# Tuning a nanobody against a cyanobacterial OmpA family protein

The starting design is a nanobody modelled against a helix and its neighbouring loops on an OmpA family protein from Cyanophyceae. Every structure and binding outcome here comes from computation, not from experiment.

Target sequence: MTDLKAQETSTGILINLPENILFDFDKSNIRPSAKPTLQKLSLLLKNYAKAPVTINGNTDSNGSDAYNRVLSQKRAEAVKNYLVQNFSTNGSQMTAKGWGEKQPIAPNAKSNGADNPAGRQKNRRVEVIISRKS

Starting nanobody: DVQLVESGGGSVQAGGSLRLSCAASGRTDGIDVAAWFRQAPGKEREFVVAINLSDGFASYADSVKGRFTISVDNAKDTVYLQMNSLKPEDTAVYYCAAEGLRGNRIDYTQYWGLGTQVTVSS

Predicted complex (target, then binder):
């Protein structure tokens, strides 16, 4: 189980939730084992109760753009709904958005064209952004 | 093989509505996802909406959310795009796409229609 890692950015606070913590492969239901991580997230969000929060679903490049946009949207909404239903987090402060494969943070393939499983794993994630108000 | 034929395009004033249809024929039993894309002149083709045919869950581009609605008629193998509150920025050729997954998301087959023109005048 991975501790919550919050990172200060120019746009606010970024929390990266890897796929393997939250979901089984190709699934959008939240794993029971993700509950402690999402509980920590809910506590963090209570400290920023008036800040807009964006929940961004992301995939690797495997699969089609259309399929991955649907999967990532489902995953982002699953995280939002879980927070609301299990921890009474304010649903109106959160917006769920699926980006499919269009927001990579690591190369899906190595420079020689070979597959890059480590990069693909980094790309399979849900990012939670607490906006820097003002 | 799957063939996709779009219809319902045309010209409309800003604020108006159009309904696009995408009729599928051929071996449609293997199609898992349907989508609409659009391409304005001189621009790259952009995502509009996709729907998972097994559960009806849809994901929309931000630029169309709240104005466009995708729906499916399984009996007719037809996907619809209801476009309301149209803006001049929605002017484009709209393409229907359909995709079949061969057991996993790595190996898929994608089919495209020839497109239908939508023109929104101010």
């Amino acid at each position: 189980m991975t501790d919550l890692k919050a990172q200060e950015t120019s746009t606010g606070i970024l929390i990266n939730l890897p796929e393997n913590i939250l979901f089984d492969f190709d699934k959008s239901n939240i794993r029971p084992s993700a509950k402690p991580t999402l509980q920590k997230l809910s506590l963090l969000l209570k400290n920023y109760a008036k800040a807009p929060v964006t929940i961004n679903g992301n995939t690797d490049s495997n699969g089609s753009d259309a399929y991955n946009r649907v999967l990532s949207q489902k995953r982002a909404e699953a995280v939002k709904n879980y927070l609301v239903q299990n921890f009474s987090t304010n649903g109106s402060q959160m917006t769920a958005k699926g980006w499919g494969e269009k927001q990579p943070i690591a190369p899906n393939a190595k420079s020689n064209g070979a597959d890059n499983p480590a990069g693909r794993q980094k790309n399979r994630r849900v990012e939670v952004i607490i906006s820097r108000k003002s | 093989d799957v063939q996709l034929v779009e219809s319902g395009g045309g010209s409309v004033q800003a604020g108006g509505s159009l309904r696009l249809s995408c009729a599928a024929s051929g071996r449609t039993d293997g199609i898992d996802v349907a989508a609409w894309f659009r391409q304005a002149p001189g621009k790259e083709r952009e995502f509009v909406v996709a729907i998972n045919l097994s559960d009806g869950f849809a994901s929309y581009a931000d630029s169309v959310k709240g104005r466009f609605t995708i729906s499916v008629d399984n009996a007719k193998d037809t996907v619809y795009l209801q476009m309301n509150s149209l803006k001049p920025e929605d002017t484009a050729v709209y393409y229907c796409a359909a995709e079949g997954l061969r057991g996993n998301r790595i190996d898929y087959t994608q089919y495209w229609g020839l497109g239908t023109q939508v023109t929104v005048s101010s």

Residues are numbered sequentially along each chain, rather than by an antibody convention.

The nanobody's CDR2 lies along the target helix: A50 sits against A66, S59 hydrogen-bonds to the backbone of R69, F57 covers Q73, K74 and E77, and D55 forms a salt bridge with K74. CDR3 meets the start of the helix and the nearby loops, where its E99 hydrogen-bonds to target S64, L101 rests on Y67, and R105 pairs with D26. From the framework, F47 leans on target R69 and D62 pairs with K97.

Each variant is built from the best design so far, the incumbent, and compared with it. All substitutions are in the nanobody.

## 1. D55->E and S59->L

With D55->E and S59->L in CDR2, predicted binding is greatly reduced. The variant has no reliable pose, so only the old contacts offer clues. Glutamate keeps the charge that pairs with target K74 but changes its reach. Leucine lacks the hydroxyl that serine offers the target's R69 backbone. Either change could be responsible.

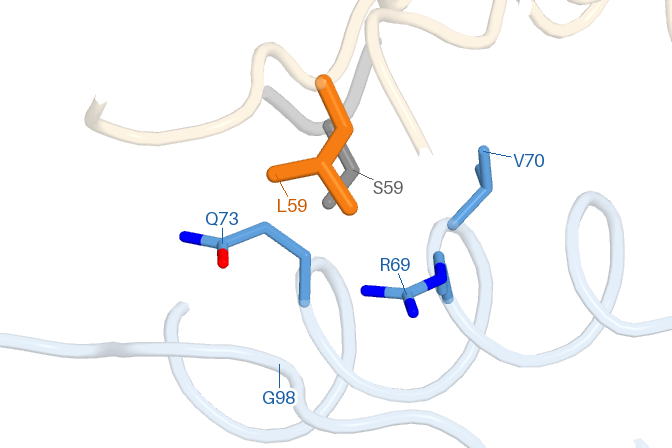
S59->L beside target R69, V70 and Q73, with the old side chain in gray, the new one in orange and target residues in blue. Each close-up shows one of several predicted models, with close polar atoms joined by dashes; the description keeps to bonds found in a majority of the models.

## 2. F57->I and R105->G

Combining F57->I in CDR2 with R105->G in CDR3 ranks far lower, and no dependable pose emerges. Isoleucine probably covers target Q73, K74 and E77 less well than a flat ring. Glycine has no side chain to pair with target D26 or lie against Y67.

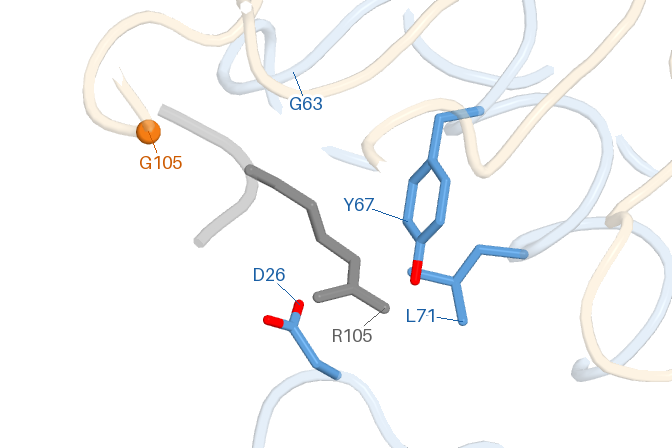
R105->G near target D26, G63 and Y67, with the variant laid onto the earlier pose.

## 3. I51->V and D55->S

The CDR2 substitutions I51->V and D55->S sharply decrease predicted affinity, leaving the nanobody's placement uncertain. I51 only grazes target V70, whereas D55 makes a salt bridge with K74. Losing that charge is the likelier cause, though it is not tested alone.

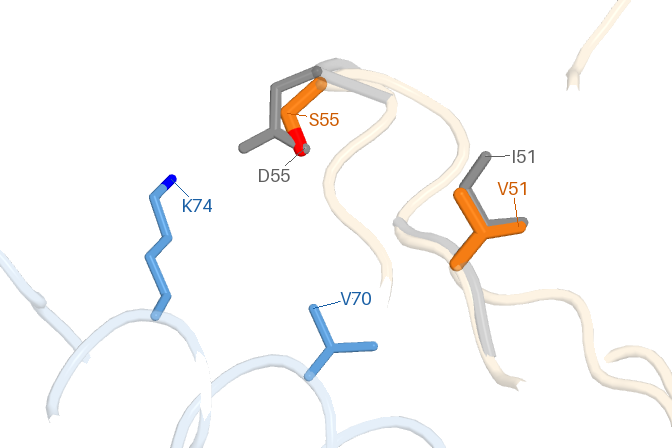
D55->S and I51->V with target V70 and K74.

## 4. A50->F and F57->Y

A variant carrying A50->F and F57->Y, both in CDR2, ranks far lower and cannot be placed with confidence. Alanine's methyl group sits directly against target A66, where a ring may not fit. Tyrosine also adds a hydroxyl that would need accommodating near target Q73 and K74.

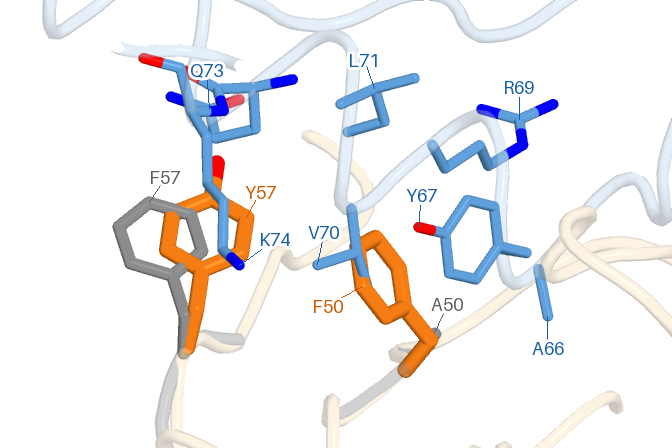
F57->Y and A50->F overlaid on the earlier pose, near target A66, V70, Q73 and K74.

## 5. V33->I and R105->K

With V33->I in CDR1 and R105->K in CDR3, predicted binding is improved. Lysine keeps the salt bridge to target D26 and the packing on Y67. It also gains contact with target N62, although the backbone hydrogen bond to G63 disappears. I33, despite being larger than valine, touches target A66 and Y67 more lightly.

Lysine may fit these loops better while preserving the charge pair, but the two substitutions cannot be credited separately. Both carry forward in the new incumbent.

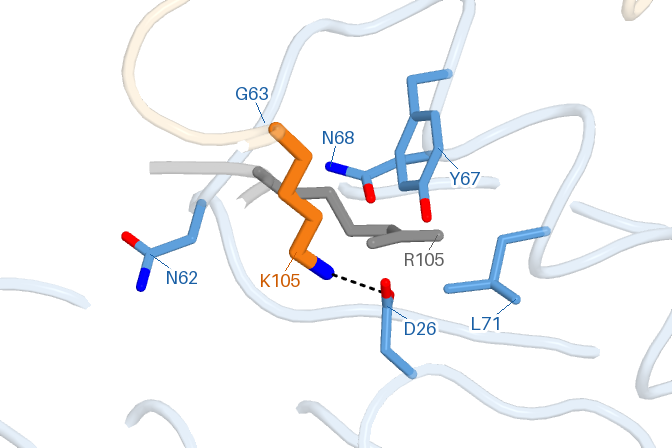
R105->K among target D26, N62, G63 and Y67.

## 6. A35->D and L101->F

Predicted affinity falls steeply with A35->D in CDR1 and L101->F in CDR3, and the modelled pose is unreliable. A35 just brushes target A66, so aspartate may put a charge where it has no partner. Phenylalanine could also be too bulky for leucine's place against target Y67.

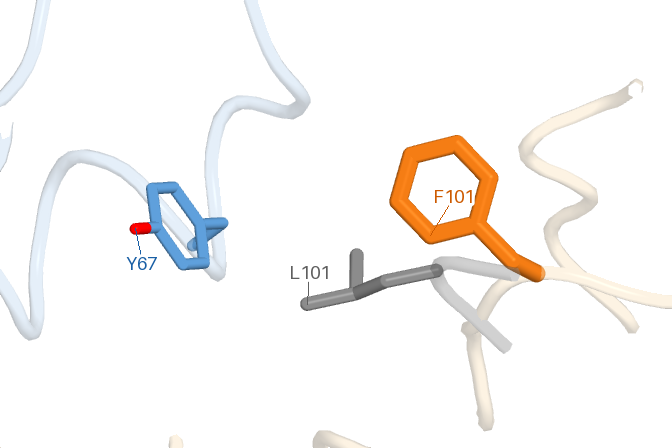
L101->F beside target Y67, overlaid on the earlier pose.

## 7. F57->H and L101->G

Pairing F57->H in CDR2 with L101->G in CDR3 greatly reduces predicted binding and yields no trustworthy pose. Histidine offers the target helix a smaller, more polar ring, and glycine removes the side chain that rests on target Y67. Lost hydrophobic packing is a plausible explanation.

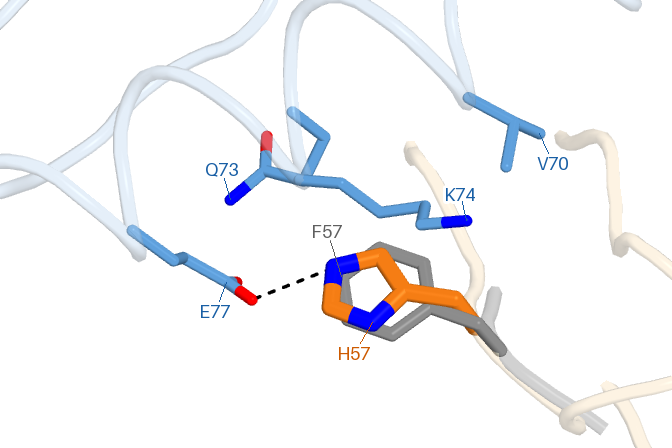
F57->H with target V70, Q73, K74 and E77.

## 8. A50->L and Y108->V

The variant with A50->L in CDR2 and Y108->V in CDR3 ranks far below the incumbent, with its position on the target unresolved. Leucine, like phenylalanine earlier, may crowd target A66. Valine probably cannot reproduce the way tyrosine's ring lies over target G63 and S64.

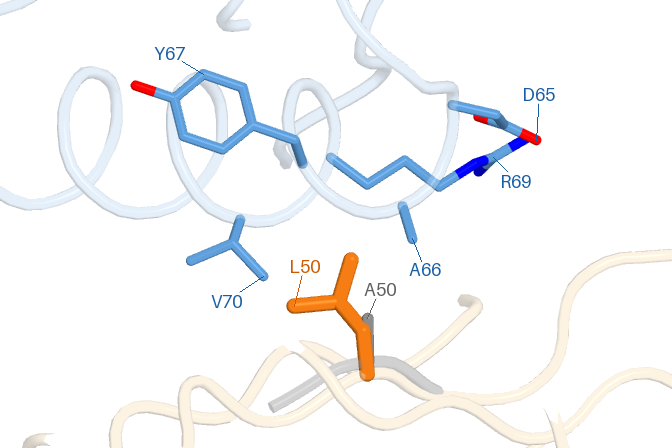
A50->L overlaid on the earlier pose, near target A66, R69 and V70.

## 9. I106->A and Q110->E

Two CDR3 substitutions, I106->A and Q110->E, decrease predicted affinity. Alanine gives up a light touch on target N62, while glutamate skims S64 much as glutamine does. Elsewhere, nanobody F37 gains contact with target D65, but K105 loses its salt bridge to target D26. That indirect loss may explain the result.

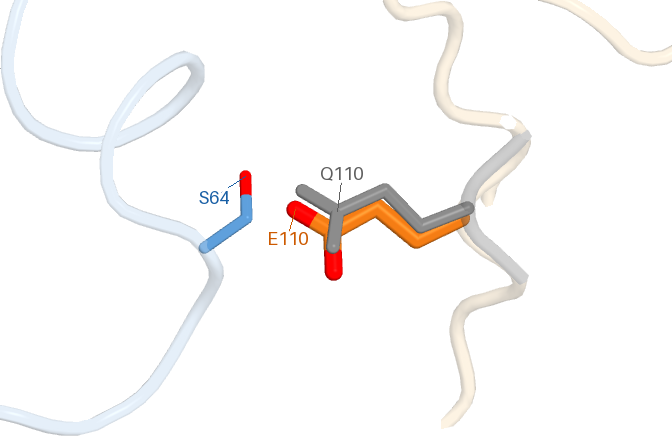
Q110->E beside target S64.

## 10. F57->V and Y108->F

With F57->V in CDR2 and Y108->F in CDR3, the design ranks lower. Valine still meets target Q73 and K74 but no longer reaches E77, and phenylalanine keeps target S64 but loses G63. Nanobody S59 also loses its hydrogen bond to the R69 backbone, suggesting a looser fit along the helix.

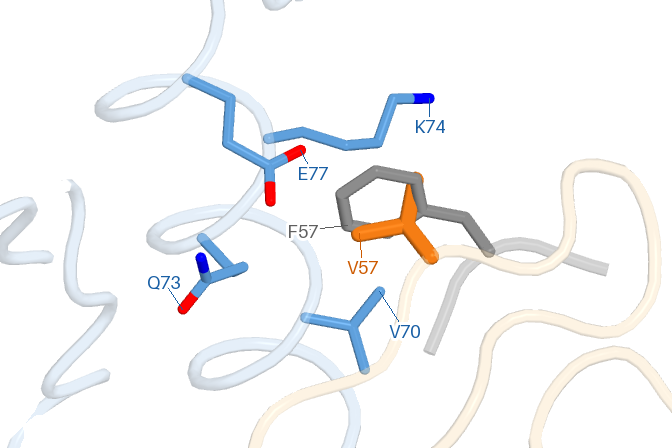
F57->V with target V70, Q73, K74 and E77.

## 11. D29->S and N52->D

Introducing D29->S in CDR1 and N52->D in CDR2 increases predicted affinity. Position 29 has no consistent target contact before or after. N52 only brushes target V70 and K74, but the similarly shaped, negatively charged aspartate forms a salt bridge with K74, joining nanobody D55.

The new charge pair is the most likely explanation, although an indirect effect from position 29 remains possible. This variant becomes the incumbent, with both substitutions retained.

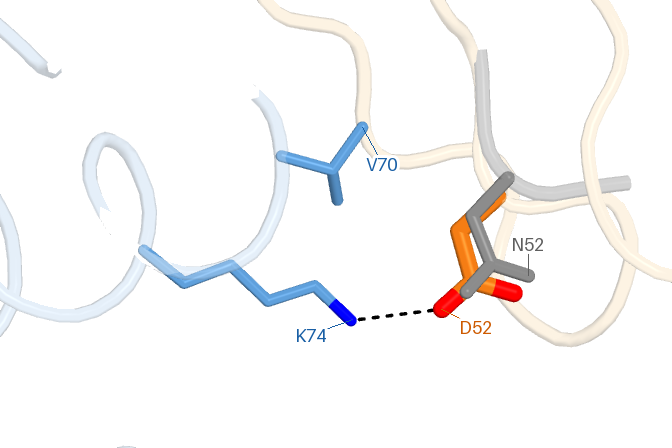
N52->D beside target V70 and K74.

## 12. I33->R and S59->R

Placing arginines in CDR1 and CDR2, through I33->R and S59->R, greatly reduces predicted binding. No convincing pose remains. I33 sits near target A66 and Y67, and S59 nestles against R69, V70 and Q73. Long, positive side chains may crowd these sites, and the one at 59 could repel target R69.

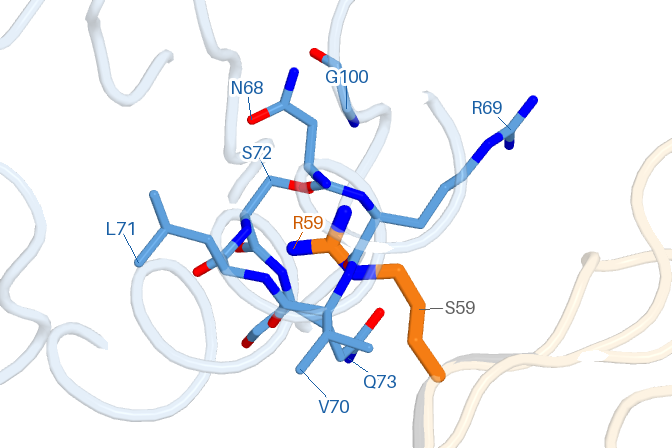
S59->R overlaid on the earlier pose, near target R69, V70 and Q73.

## 13. A50->P and D52->S

The CDR2 pair A50->P and D52->S ranks far lower. Proline extends the contact with target A66 to R69 and V70, and nanobody F47 gains packing on target D65 and A66. However, serine gives up the salt bridge with target K74, and nanobody S59 loses its hydrogen bond to R69. The extra packing apparently cannot replace those polar interactions.

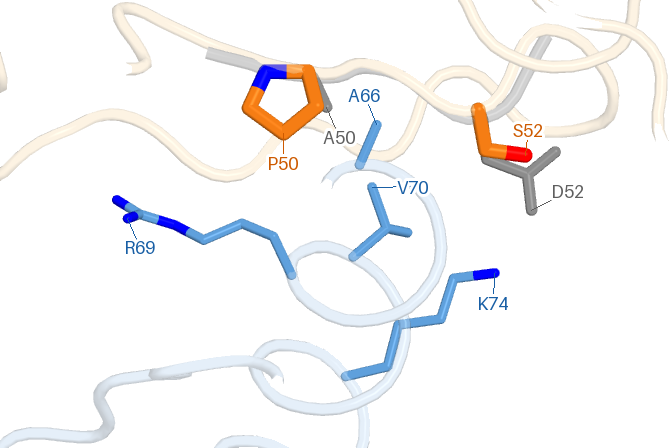
A50->P and D52->S with target A66, R69, V70 and K74.

## 14. L101->I and I106->A

After L101->I and I106->A in CDR3, predicted binding is essentially unchanged. Isoleucine still rests on target Y67, and alanine still reaches N62. Both positions seem to tolerate these aliphatic replacements, but the incumbent stays.

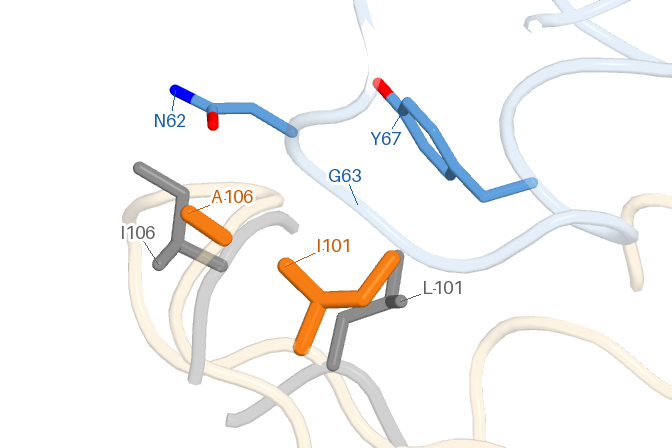
I106->A and L101->I with target N62, G63 and Y67.

## 15. I106->A and Q110->S

Combining I106->A with Q110->S in CDR3 leaves predicted affinity about level, so neither is carried forward. Their contacts with target N62 and S64 fade at little apparent cost. Because I106->A is tolerated twice, the decline in variant 9 may owe more to Q110->E, though that variant came from an earlier incumbent.

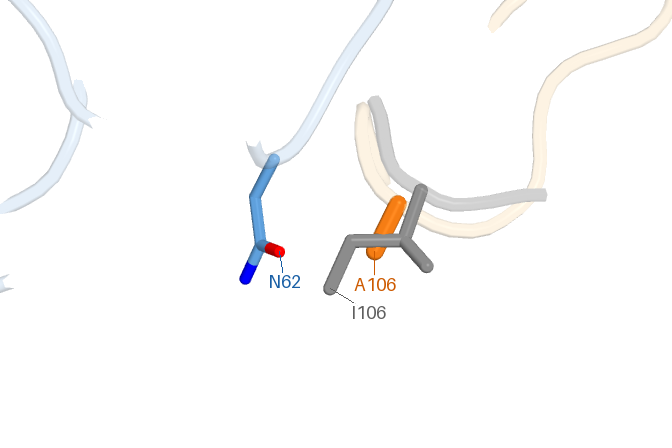
I106->A beside target N62.

## 16. D55->R and Y108->L

D55->R in CDR2 and Y108->L in CDR3 bring a large decrease in predicted affinity, with no credible pose. Arginine reverses the charge facing target K74, probably turning attraction into repulsion. Leucine also removes the ring that covers target G63 and S64.

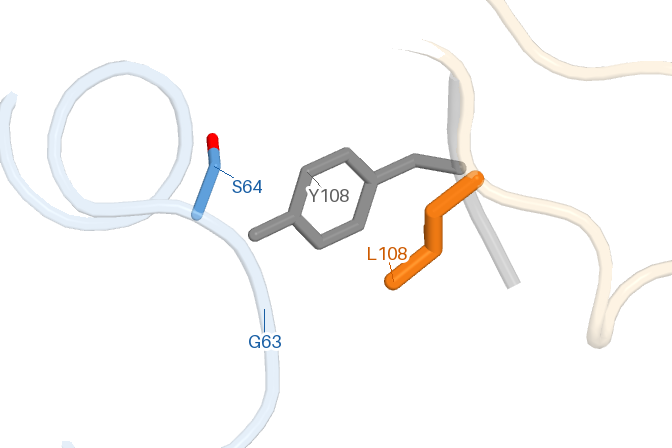
Y108->L near target G63 and S64, overlaid on the earlier pose.

## 17. F57->A and S59->G

With F57->A and S59->G in CDR2, the variant ranks far lower. Alanine keeps contact with target K74 but loses Q73 and E77. Glycine loses the hydrogen bond and only skims target R69, V70 and Q73. Together they appear to leave too little side chain against the helix.

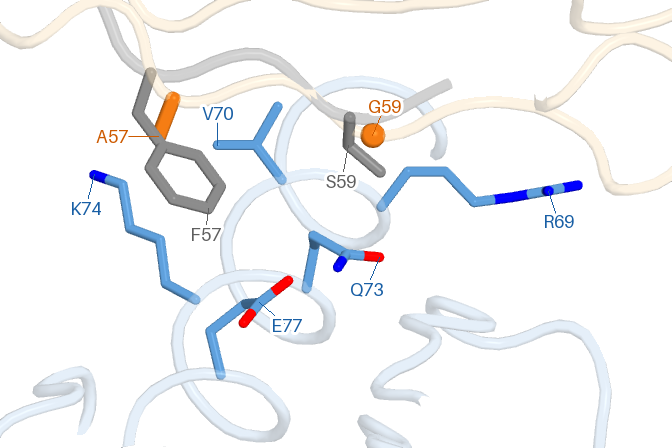
F57->A and S59->G with target R69, V70, Q73, K74 and E77.

## The final design

The best design is variant 11, which carries D29->S, V33->I, N52->D and R105->K. It ranks far higher than the start, and its predicted interface is moderately confident.

Final nanobody: DVQLVESGGGSVQAGGSLRLSCAASGRTSGIDIAAWFRQAPGKEREFVVAIDLSDGFASYADSVKGRFTISVDNAKDTVYLQMNSLKPEDTAVYYCAAEGLRGNKIDYTQYWGLGTQVTVSS

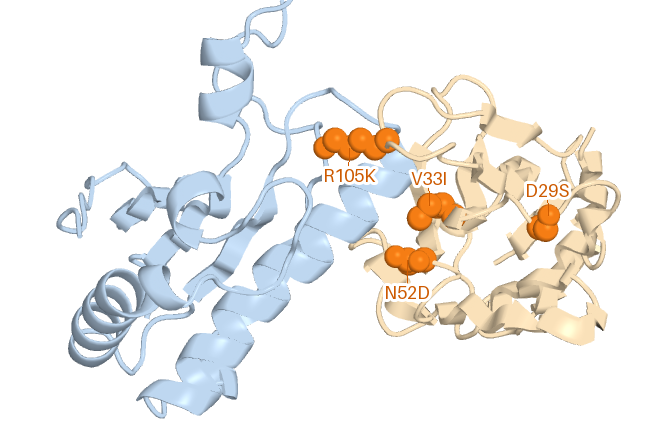
The final complex, with the target in pale blue, the nanobody in pale orange and side chains that differ from the start as orange spheres.

## What this target wants from a binder

Because substitutions come in pairs, preferences at single positions are inferences. The predictions favor complementary charges: aspartates at nanobody positions 52 and 55 facing target K74, and lysine at 105 facing D26. Along the helix, they favor a small alanine at 50, a hydrogen-bonding serine at 59 and phenylalanine at 57, where every replacement tried belongs to a lower-ranking variant.

In CDR3, they favor leucine or isoleucine at 101 against target Y67, and tyrosine at 108 over G63 and S64. Positions 106 and 110 look more forgiving, though glutamate at 110 is suspect. Nanobody F47, D62 and E99 also form part of the modelled interface, but alternatives are untested.

The predictions argue against bulk at 50 or 59, removing or reversing the charges facing target K74, and trimming away the side chains that cover the helix.